# Swapping nanobody side chains against a DUF6265 protein

The surface this nanobody covers is a stretch of β-strands bordered by loops, where aromatic and aliphatic side chains lie among charged ones. It belongs to a DUF6265 domain-containing protein from Pseudoxanthomonas.

Target sequence: MKRLATFFLAVSTTWMATSASANDLDWLAGHWCGQRGKTFSEETWMAPRGGLLIGMHRDTRDGRAAGFEFMRIAQQDGRWVLLAQPGGGAVTAFPAQSVAQDRVVFANPAHDFPKRVIYSRSDADTLHARVDDGRDDGKALEWTWRRDCDAPPSP

Starting nanobody: QVQLVESGGGLVQPGGSLRLSCAASGFTFSNYDMNWVRQPPGKGLEWVSAIWNNGLYTYYADSVEGRFTIIRDNDKKMVYLQMTSLKTEDTAVYYCARVSSMLKPFWEILPEPEGQGTQVTVSS

Here is the predicted structure of the unmutated complex.
């Protein structure tokens, strides 16, 4: 008589980190800009090369500079990481939480705000940017930018 | 213990002026961007103003631009809101709040208040 061994199948849920791919963020490259209230915002991103994107953000309000940010998105241990430097200051790191064809979510739950930086492209000439508190219905700031839009006239 | 203590509120007529103060303790003040937020009667919080940790840039909600001035003193660990040309719609409880880093240099985000706030009432 065969003895039936009861196998406990341990379902191992391996949480795989989001892995970088050479073409993941090609869609982010370009000059993106738009007006939000009295503030004109622009971001420029170089195309990925050698596991690195370089970018910058500038705000202009009433024809005067209102702030800037240097940024990189770099491969670190096979994962994309946003390295943000508001005002050219200290680096805050946001590892990619998810990467899709036209969307990337960078997250740092230990940061007070923002906890997420999200880029998404709805078409070839429209880029969406969002910063938030880690919740889809929480505190957020959003931009909708056009590729190579017209800047407002200088005062 | 992190503390932010707001003061300087009061009753003022339309067109009047007030200066709010925020005394900070329990953290490295010069590492934080500082904000004023307000809660009008029966409404949620709304953002008013922000200042970078080094004071290089200041930001204002459209409704207060040109009337309010945010100032910080890192040596005294103080933030101020100088309010002029006050309107009845400026009636609210005012809170200061901190953020350790402010990505995208212009933002109107609502950091969480940590103090009791100070009441500003603009009324004839």
């Amino acid at each position: 008589m065969k003895r039936l061994a009861t196998f406990f199948l341990a379902v191992s849920t391996t949480w795989m980190a989001t892995s970088a791919s050479a073409n993941d963020l090609d869609w982010l490259a370009g000059h993106w800009c738009g007006q939000r209230g009295k503030t004109f915002s622009e971001e420029t991103w170089m195309a990925p090369r050698g596991g690195l994107l370089i970018g910058m953000h500038r705000d202009t309000r009433d024809g005067r500079a209102a702030g800037f940010e240097f940024m990189r998105i770099a491969q670190q241990d096979g994962r994309w990481v946003l390295l943000a430097q508001p005002g050219g200051g200290a680096v805050t790191a946001f590892p990619a939480q998810s990467v899709a064809q036209d969307r990337v979510v960078f997250a740092n739950p230990a940061h007070d705000f923002p906890k997420r930086v999200i880029y998404s492209r709805s078409d070839a000439d429209t880029l969406h940017a969002r910063v938030d508190d880690g919740r889809d219905d929480g505190k957020a700031l959003e931009w909708t930018w056009r590729r190579d839009c017209d800047a407002p006239p200088s005062p | 213990q992190v503390q932010l203590v707001e003061s300087g509120g009061g009753l003022v007529q339309p067109g009047g002026s007030l200066r709010l103060s925020c005394a900070a303790s329990g953290f490295t003040f010069s590492n934080y961007d500082m904000n004023w937020v307000r809660q009008p009667p029966g409404k949620g919080l709304e953002w008013v103003s922000a200042i970078w940790n080094n004071g290089l840039y200041t930001y204002y909600a459209d409704s207060v631009e040109g009337r309010f001035t945010i100032i910080r003193d890192n040596d005294k660990k103080m933030v101020y809101l100088q309010m002029t040309s006050l309107k009845t719609e400026d009636t609210a409880v005012y809170y200061c709040a901190r953020v350790s880093s402010m990505l995208k240099p212009f933002w109107e985000i609502l950091p969480e208040p940590e103090g009791q706030g100070t009441q500003v009432t603009v009324s004839s």

At the start, the binder's second recognition loop, CDR2, lies along the target strand that runs from Ala65 to Gly67. Its long third loop, CDR3, reaches across neighboring strands to the target loop around Phe113.

Every structure and every effect on binding here comes from a computer prediction, with nothing measured. Each mutant carries one swap and is compared with the parent, the best design up to that point.

## Lys104→Tyr

Predicted affinity rises sharply with Lys104→Tyr, in the middle of CDR3. The lysine looks well connected: it forms a salt bridge with target Glu43, hydrogen bonds with Tyr119 and, through its backbone, Glu69, and rests against His57 and Trp143. Tyrosine instead settles against target Phe113, Pro114 and Leu141. The binder shifts its pose, and its Pro105 meets target Trp143.

An aromatic ring among nonpolar neighbors may be worth more than the lysine's polar bonds, which must compete with water, though the new pose could also contribute. This mutant becomes the parent.

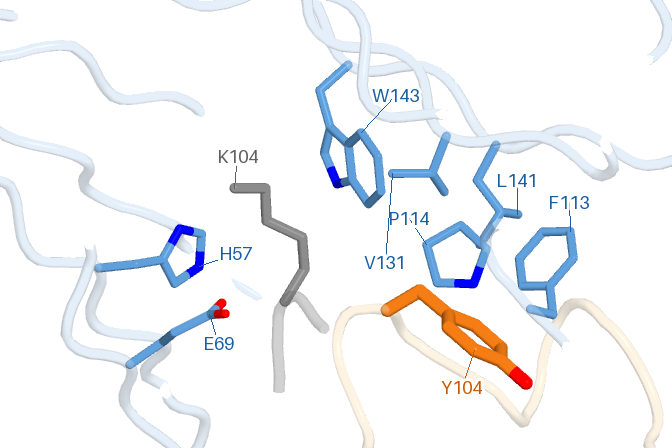
Lys104→Tyr, with the old side chain in gray, the new one in orange, and target residues including Phe113, Pro114 and Leu141 in blue. The close-ups each come from a single predicted structure, whose polar contacts are dashed; the description keeps to bonds found in a majority of the models.

## Ser101→His

Ser101→His, earlier in CDR3, is predicted to be helpful. Serine only grazes target Pro86 and His111, whereas histidine lies against Pro86 and hydrogen bonds to its backbone. The longer reach apparently outweighs the loss of a backbone hydrogen bond from binder Ser100 to target Asp112. His101 is carried forward.

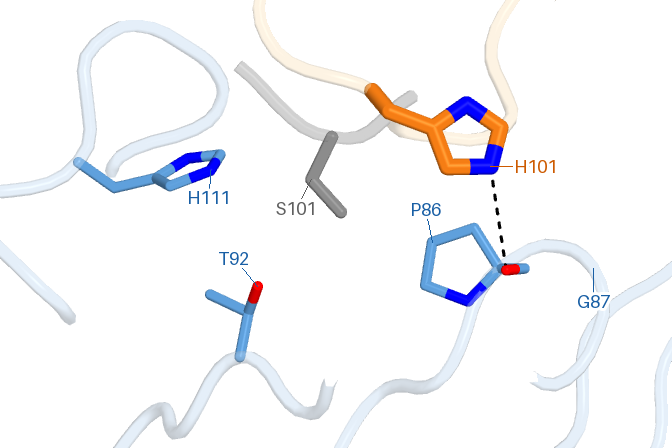
Ser101→His beside target Pro86, Gly87, Thr92 and His111.

## Pro105→Val

With Pro105→Val in CDR3, predicted affinity falls. Proline sits against target Leu141 and Trp143, while valine makes only glancing contact with Arg36 and Leu141. Binder Leu103 also loses its hold on target Gly67 and Phe68, which suggests that proline's rigid ring helps position its neighbors. The parent keeps proline.

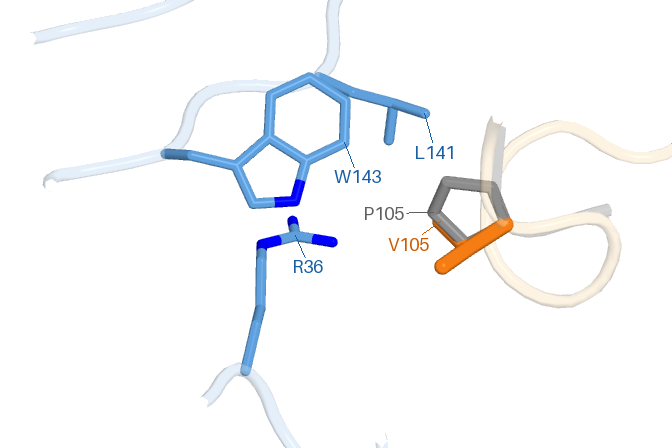
Pro105→Val with target Arg36, Leu141 and Trp143.

## Asn53→His

In CDR2, Asn53→His is predicted to be harmful. Asparagine has no consistent partner on the target, and histidine merely brushes target Pro86 and Gly89. These contacts do not explain the decline. Asn53 stays.

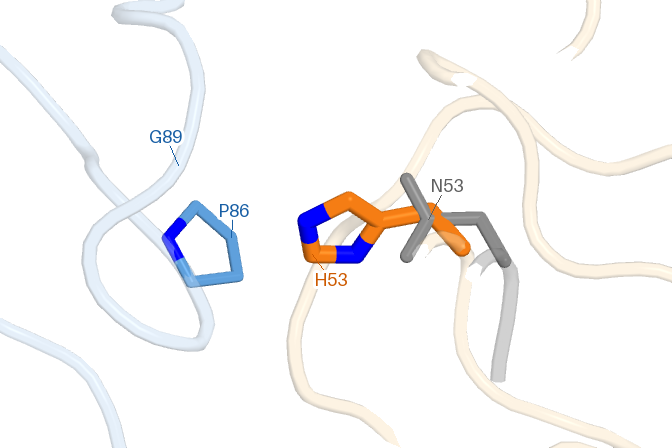
Asn53→His near target Pro86 and Gly89.

## Ile109→Ala

Predicted affinity falls with Ile109→Ala, farther along CDR3. Isoleucine touches target Phe113, Lys139 and Leu141, and the shorter alanine no longer reaches Phe113. Elsewhere, binder Trp107 leaves target Arg61, and binder Glu65 comes near the like-charged target Asp62, although binder Tyr104 gains contact with target Trp143. Reduced nonpolar packing is a plausible cause, and the swap is dropped.

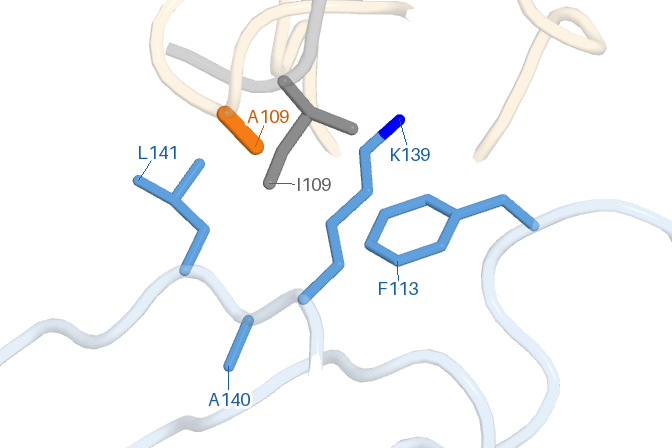
Ile109→Ala with target Phe113, Lys139 and Leu141.

## Leu103→Pro

The CDR3 swap Leu103→Pro is predicted to be harmful. In the parent, leucine lies across the target strand residues His57, Gly67 and Phe68. Proline touches Glu69 and Pro86 instead. Its neighbors rearrange too: binder Met102 trades target Phe94 and Pro114 for Phe113, which binder Tyr104 loses.

Proline probably lacks the reach to cover the strands, and it may bend the loop unfavorably here. Leucine is retained.

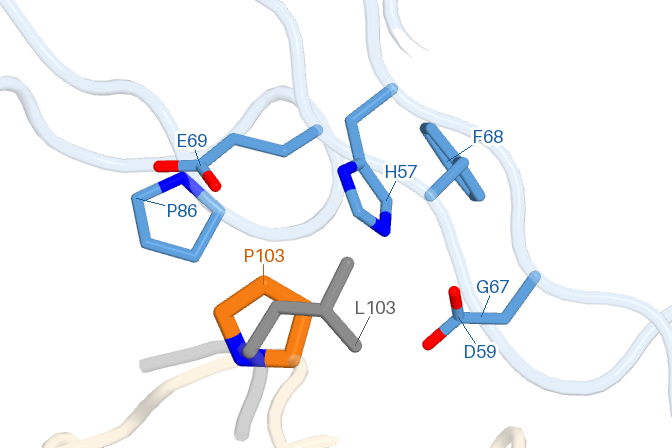
Leu103→Pro among target His57, Gly67, Phe68, Glu69 and Pro86.

## Tyr59→Glu

At the end of CDR2, Tyr59→Glu makes predicted affinity fall steeply. Tyrosine rests on target Ala66 and hydrogen bonds to its backbone. The glutamate mutant cannot be placed reliably on the target, so its contacts are unknown. A shorter, charged side chain is presumably a poor substitute for a ring that both covers the strand and bonds to it. The parent is unchanged.

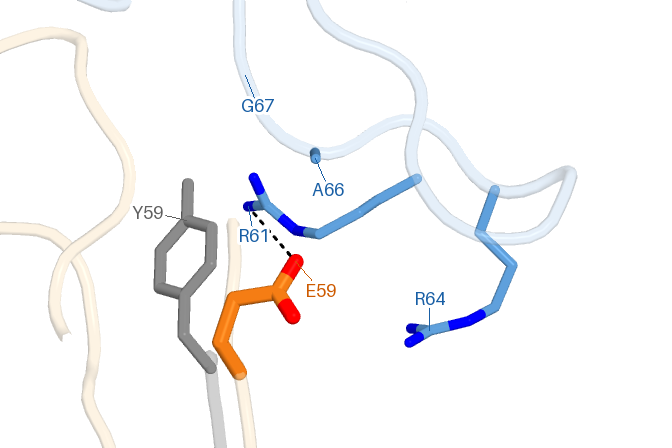
Tyr59→Glu with target Arg61, Arg64, Ala66 and Gly67.

## Tyr57→Trp

Tyr57→Trp, in CDR2, is predicted to be harmful. Both rings lie along target Ala65, Ala66, Gly67 and Phe68. Tryptophan even adds a hydrogen bond to the Ala65 backbone, and binder Ser100 recovers its backbone bond to target Asp112.

The contacts alone do not account for the result, though the larger ring may fit this strand less comfortably. Tyr57 remains.

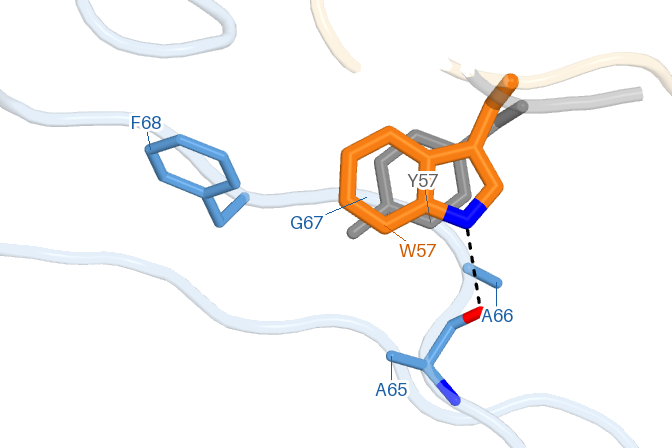
Tyr57→Trp along target Ala65, Ala66, Gly67 and Phe68.

## Tyr104→Asn

When CDR3 takes Tyr104→Asn, predicted affinity falls. Tyrosine spans target Phe113 and Leu141, but asparagine reaches only Leu141. Binder Met102 also parts from target Phe94, and binder Glu108 from target Leu141. Together with the lysine comparison, this suggests that the patch prefers a broad ring to a charged or small polar group. Tyrosine keeps its place.

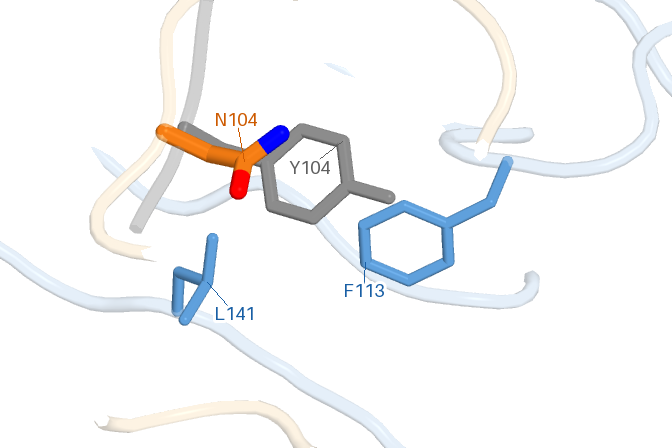
Tyr104→Asn beside target Phe113 and Leu141.

## Ile109→Tyr

Ile109→Tyr is predicted to be harmful. The tyrosine maintains this CDR3 position's contact with target Phe113 and Lys139 but gives up Leu141. Since alanine also fares worse than isoleucine, shape seems to matter: a methyl group is too short, and a long, flat ring fits differently from a branched chain. The swap is not kept.

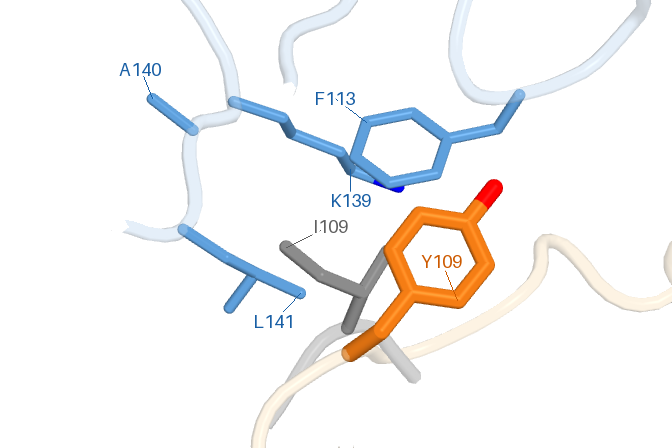
Ile109→Tyr with target Phe113, Lys139 and Leu141.

## Met102→Gly

Predicted affinity rises with Met102→Gly, which removes a CDR3 side chain altogether. Methionine presses against target Phe94, His111 and Pro114, while glycine just skims Pro86. Next door, binder Leu103 gains contact with target Asp59, though binder Tyr104 slips off target Phe113.

Direct packing cannot readily explain the gain. Glycine may relieve crowding or allow a backbone shape that seats the loop better. This mutant is the new parent.

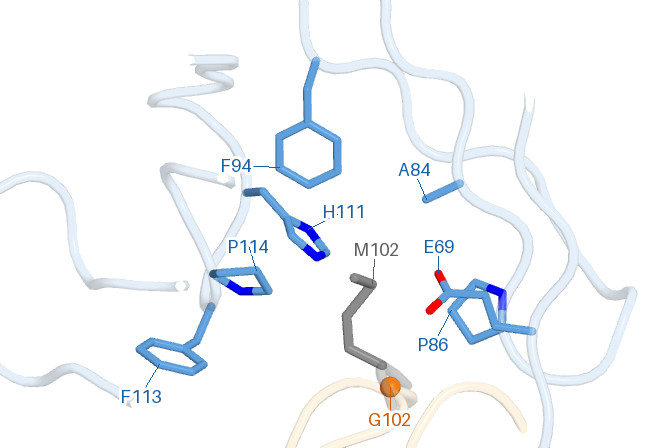
Met102→Gly among target Pro86, Phe94, His111, Phe113 and Pro114.

## Tyr57→Phe

Back in CDR2, Tyr57→Phe is predicted to be harmless, with little change either way. Phenylalanine covers the same target stretch as tyrosine, from Ala65 to Phe68. The ring therefore seems to do the work, with little help from the hydroxyl. With no clear gain, the parent keeps tyrosine.

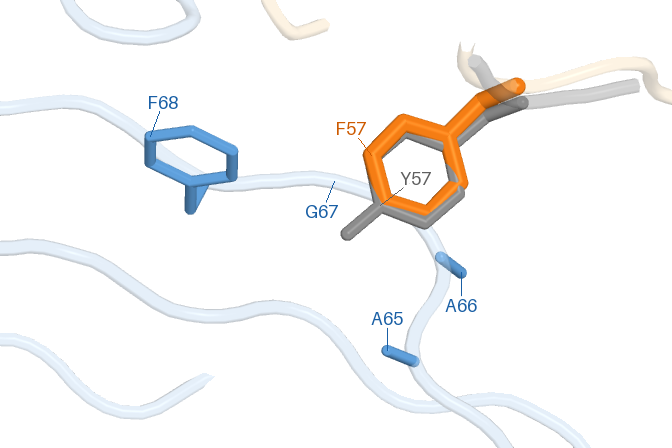
Tyr57→Phe along target Ala65, Ala66, Gly67 and Phe68.

## Tyr57→Met

With Tyr57→Met, predicted affinity falls a long way. Of the target strand that tyrosine covers, methionine holds only Ala66. The change extends to CDR3, where binder Leu103 moves from target Asp59, Gly67 and Phe68 to Glu69, while binder Tyr104 regains target Phe113.

Being nonpolar is apparently not enough. The variants at this position point to a six-membered aromatic ring as the best match for the flat surface offered by alanine and glycine. Tyr57 stays.

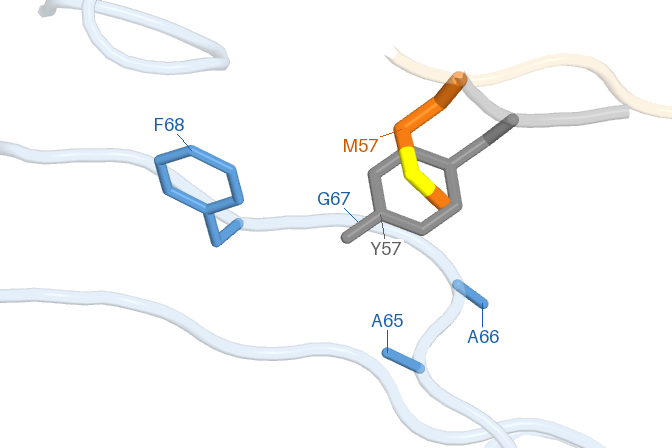
Tyr57→Met along target Ala65, Ala66, Gly67 and Phe68.

## Ile109→Leu

Ile109→Leu, which moves a branch point in a CDR3 side chain, is predicted to be helpful. In the current parent, isoleucine contacts only target Lys139 and Leu141. Leucine keeps those and reaches Phe113 as well. Binder Tyr104 also returns to target Phe113 and hydrogen bonds to its backbone, and binder Pro105 picks up target Arg36.

The two side chains are the same size, so the benefit probably comes from shape, with leucine fitting where isoleucine, alanine and tyrosine do less well. Leu109 joins the parent.

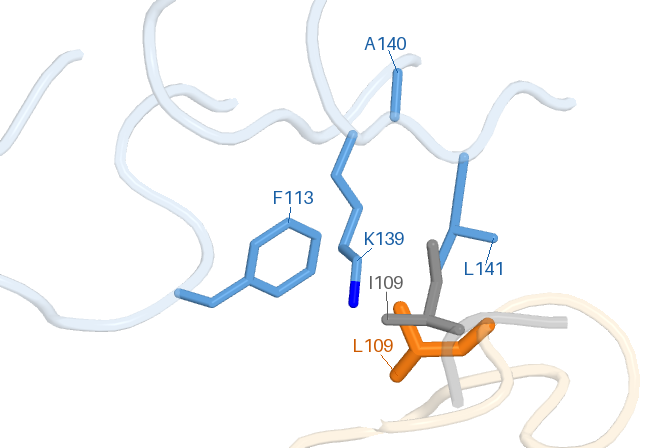
Ile109→Leu with target Phe113, Lys139 and Leu141.

## Gly102→Asn

Gly102→Asn, in CDR3, is predicted to be very harmful. Like glycine, asparagine hardly engages the target, grazing Pro86 and now Phe113. The larger changes are nearby. Binder Leu103 loses target Asp59, and binder Tyr104 gives up both its packing and its hydrogen bond with target Phe113, moving onto Pro114, Val131 and Trp143.

As methionine also ranks below glycine, a side chain here may interfere with how the loop settles. Gly102 is retained.

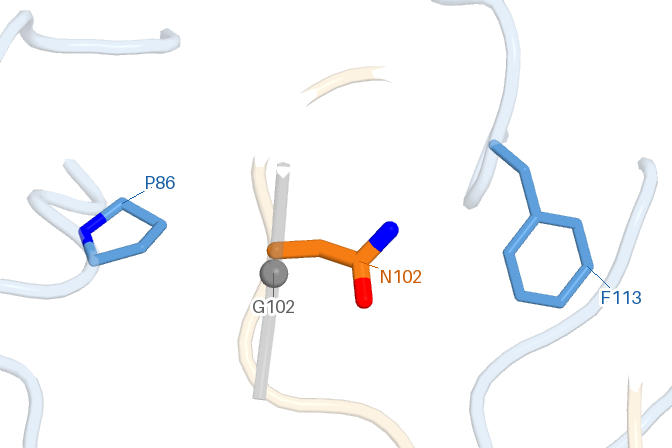
Gly102→Asn near target Pro86 and Phe113.

## The resulting design

The best design combines Lys104→Tyr, Ser101→His, Met102→Gly and Ile109→Leu, all in CDR3. Its predicted affinity is far above that of the start, and its interface is modelled with confidence.

Final sequence: QVQLVESGGGLVQPGGSLRLSCAASGFTFSNYDMNWVRQPPGKGLEWVSAIWNNGLYTYYADSVEGRFTIIRDNDKKMVYLQMTSLKTEDTAVYYCARVSHGLYPFWELLPEPEGQGTQVTVSS

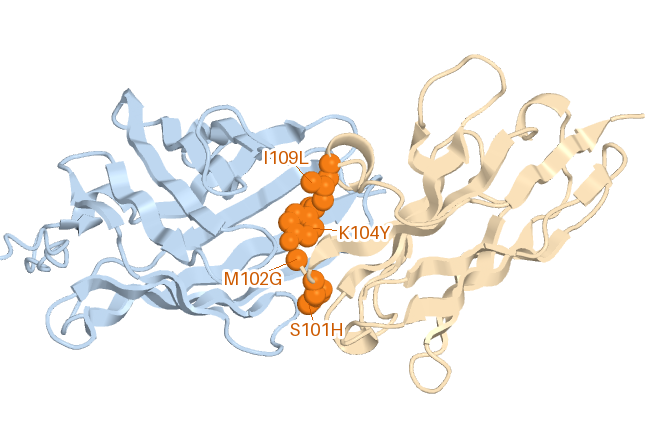
The whole final complex, with the target in pale blue, the binder in pale orange and the side chains that differ from the start as orange spheres.

## What this target wants from a binder

Along the target strand from Ala65 to Phe68, the predictions favor aromatic rings: tyrosine or phenylalanine at binder position 57, and tyrosine at 59, where it can bond to the target backbone. For the patch formed by target Phe113, Leu141 and Trp143, they favor tyrosine at binder position 104, proline at 105 and leucine at 109. Binder Leu103 covers the strands, His101 bonds to the backbone of target Pro86, and the position between them does best with glycine.

The final model also has salt bridges from binder Asp62 to target Lys38 and from binder Glu108 to target Arg36, along with contacts from binder Tyr32, Trp52 and Trp107. No swap tests their worth.

The predictions weigh most heavily against glutamate at binder position 59, methionine at 57, asparagine at 102 and lysine at 104. They also disfavor histidine at 53, tryptophan at 57, proline at 103, asparagine at 104, valine at 105, and alanine or tyrosine at 109. Overall, they favor rings and branched side chains that match the local shape of the target, without extra bulk, on a loop that has room to settle.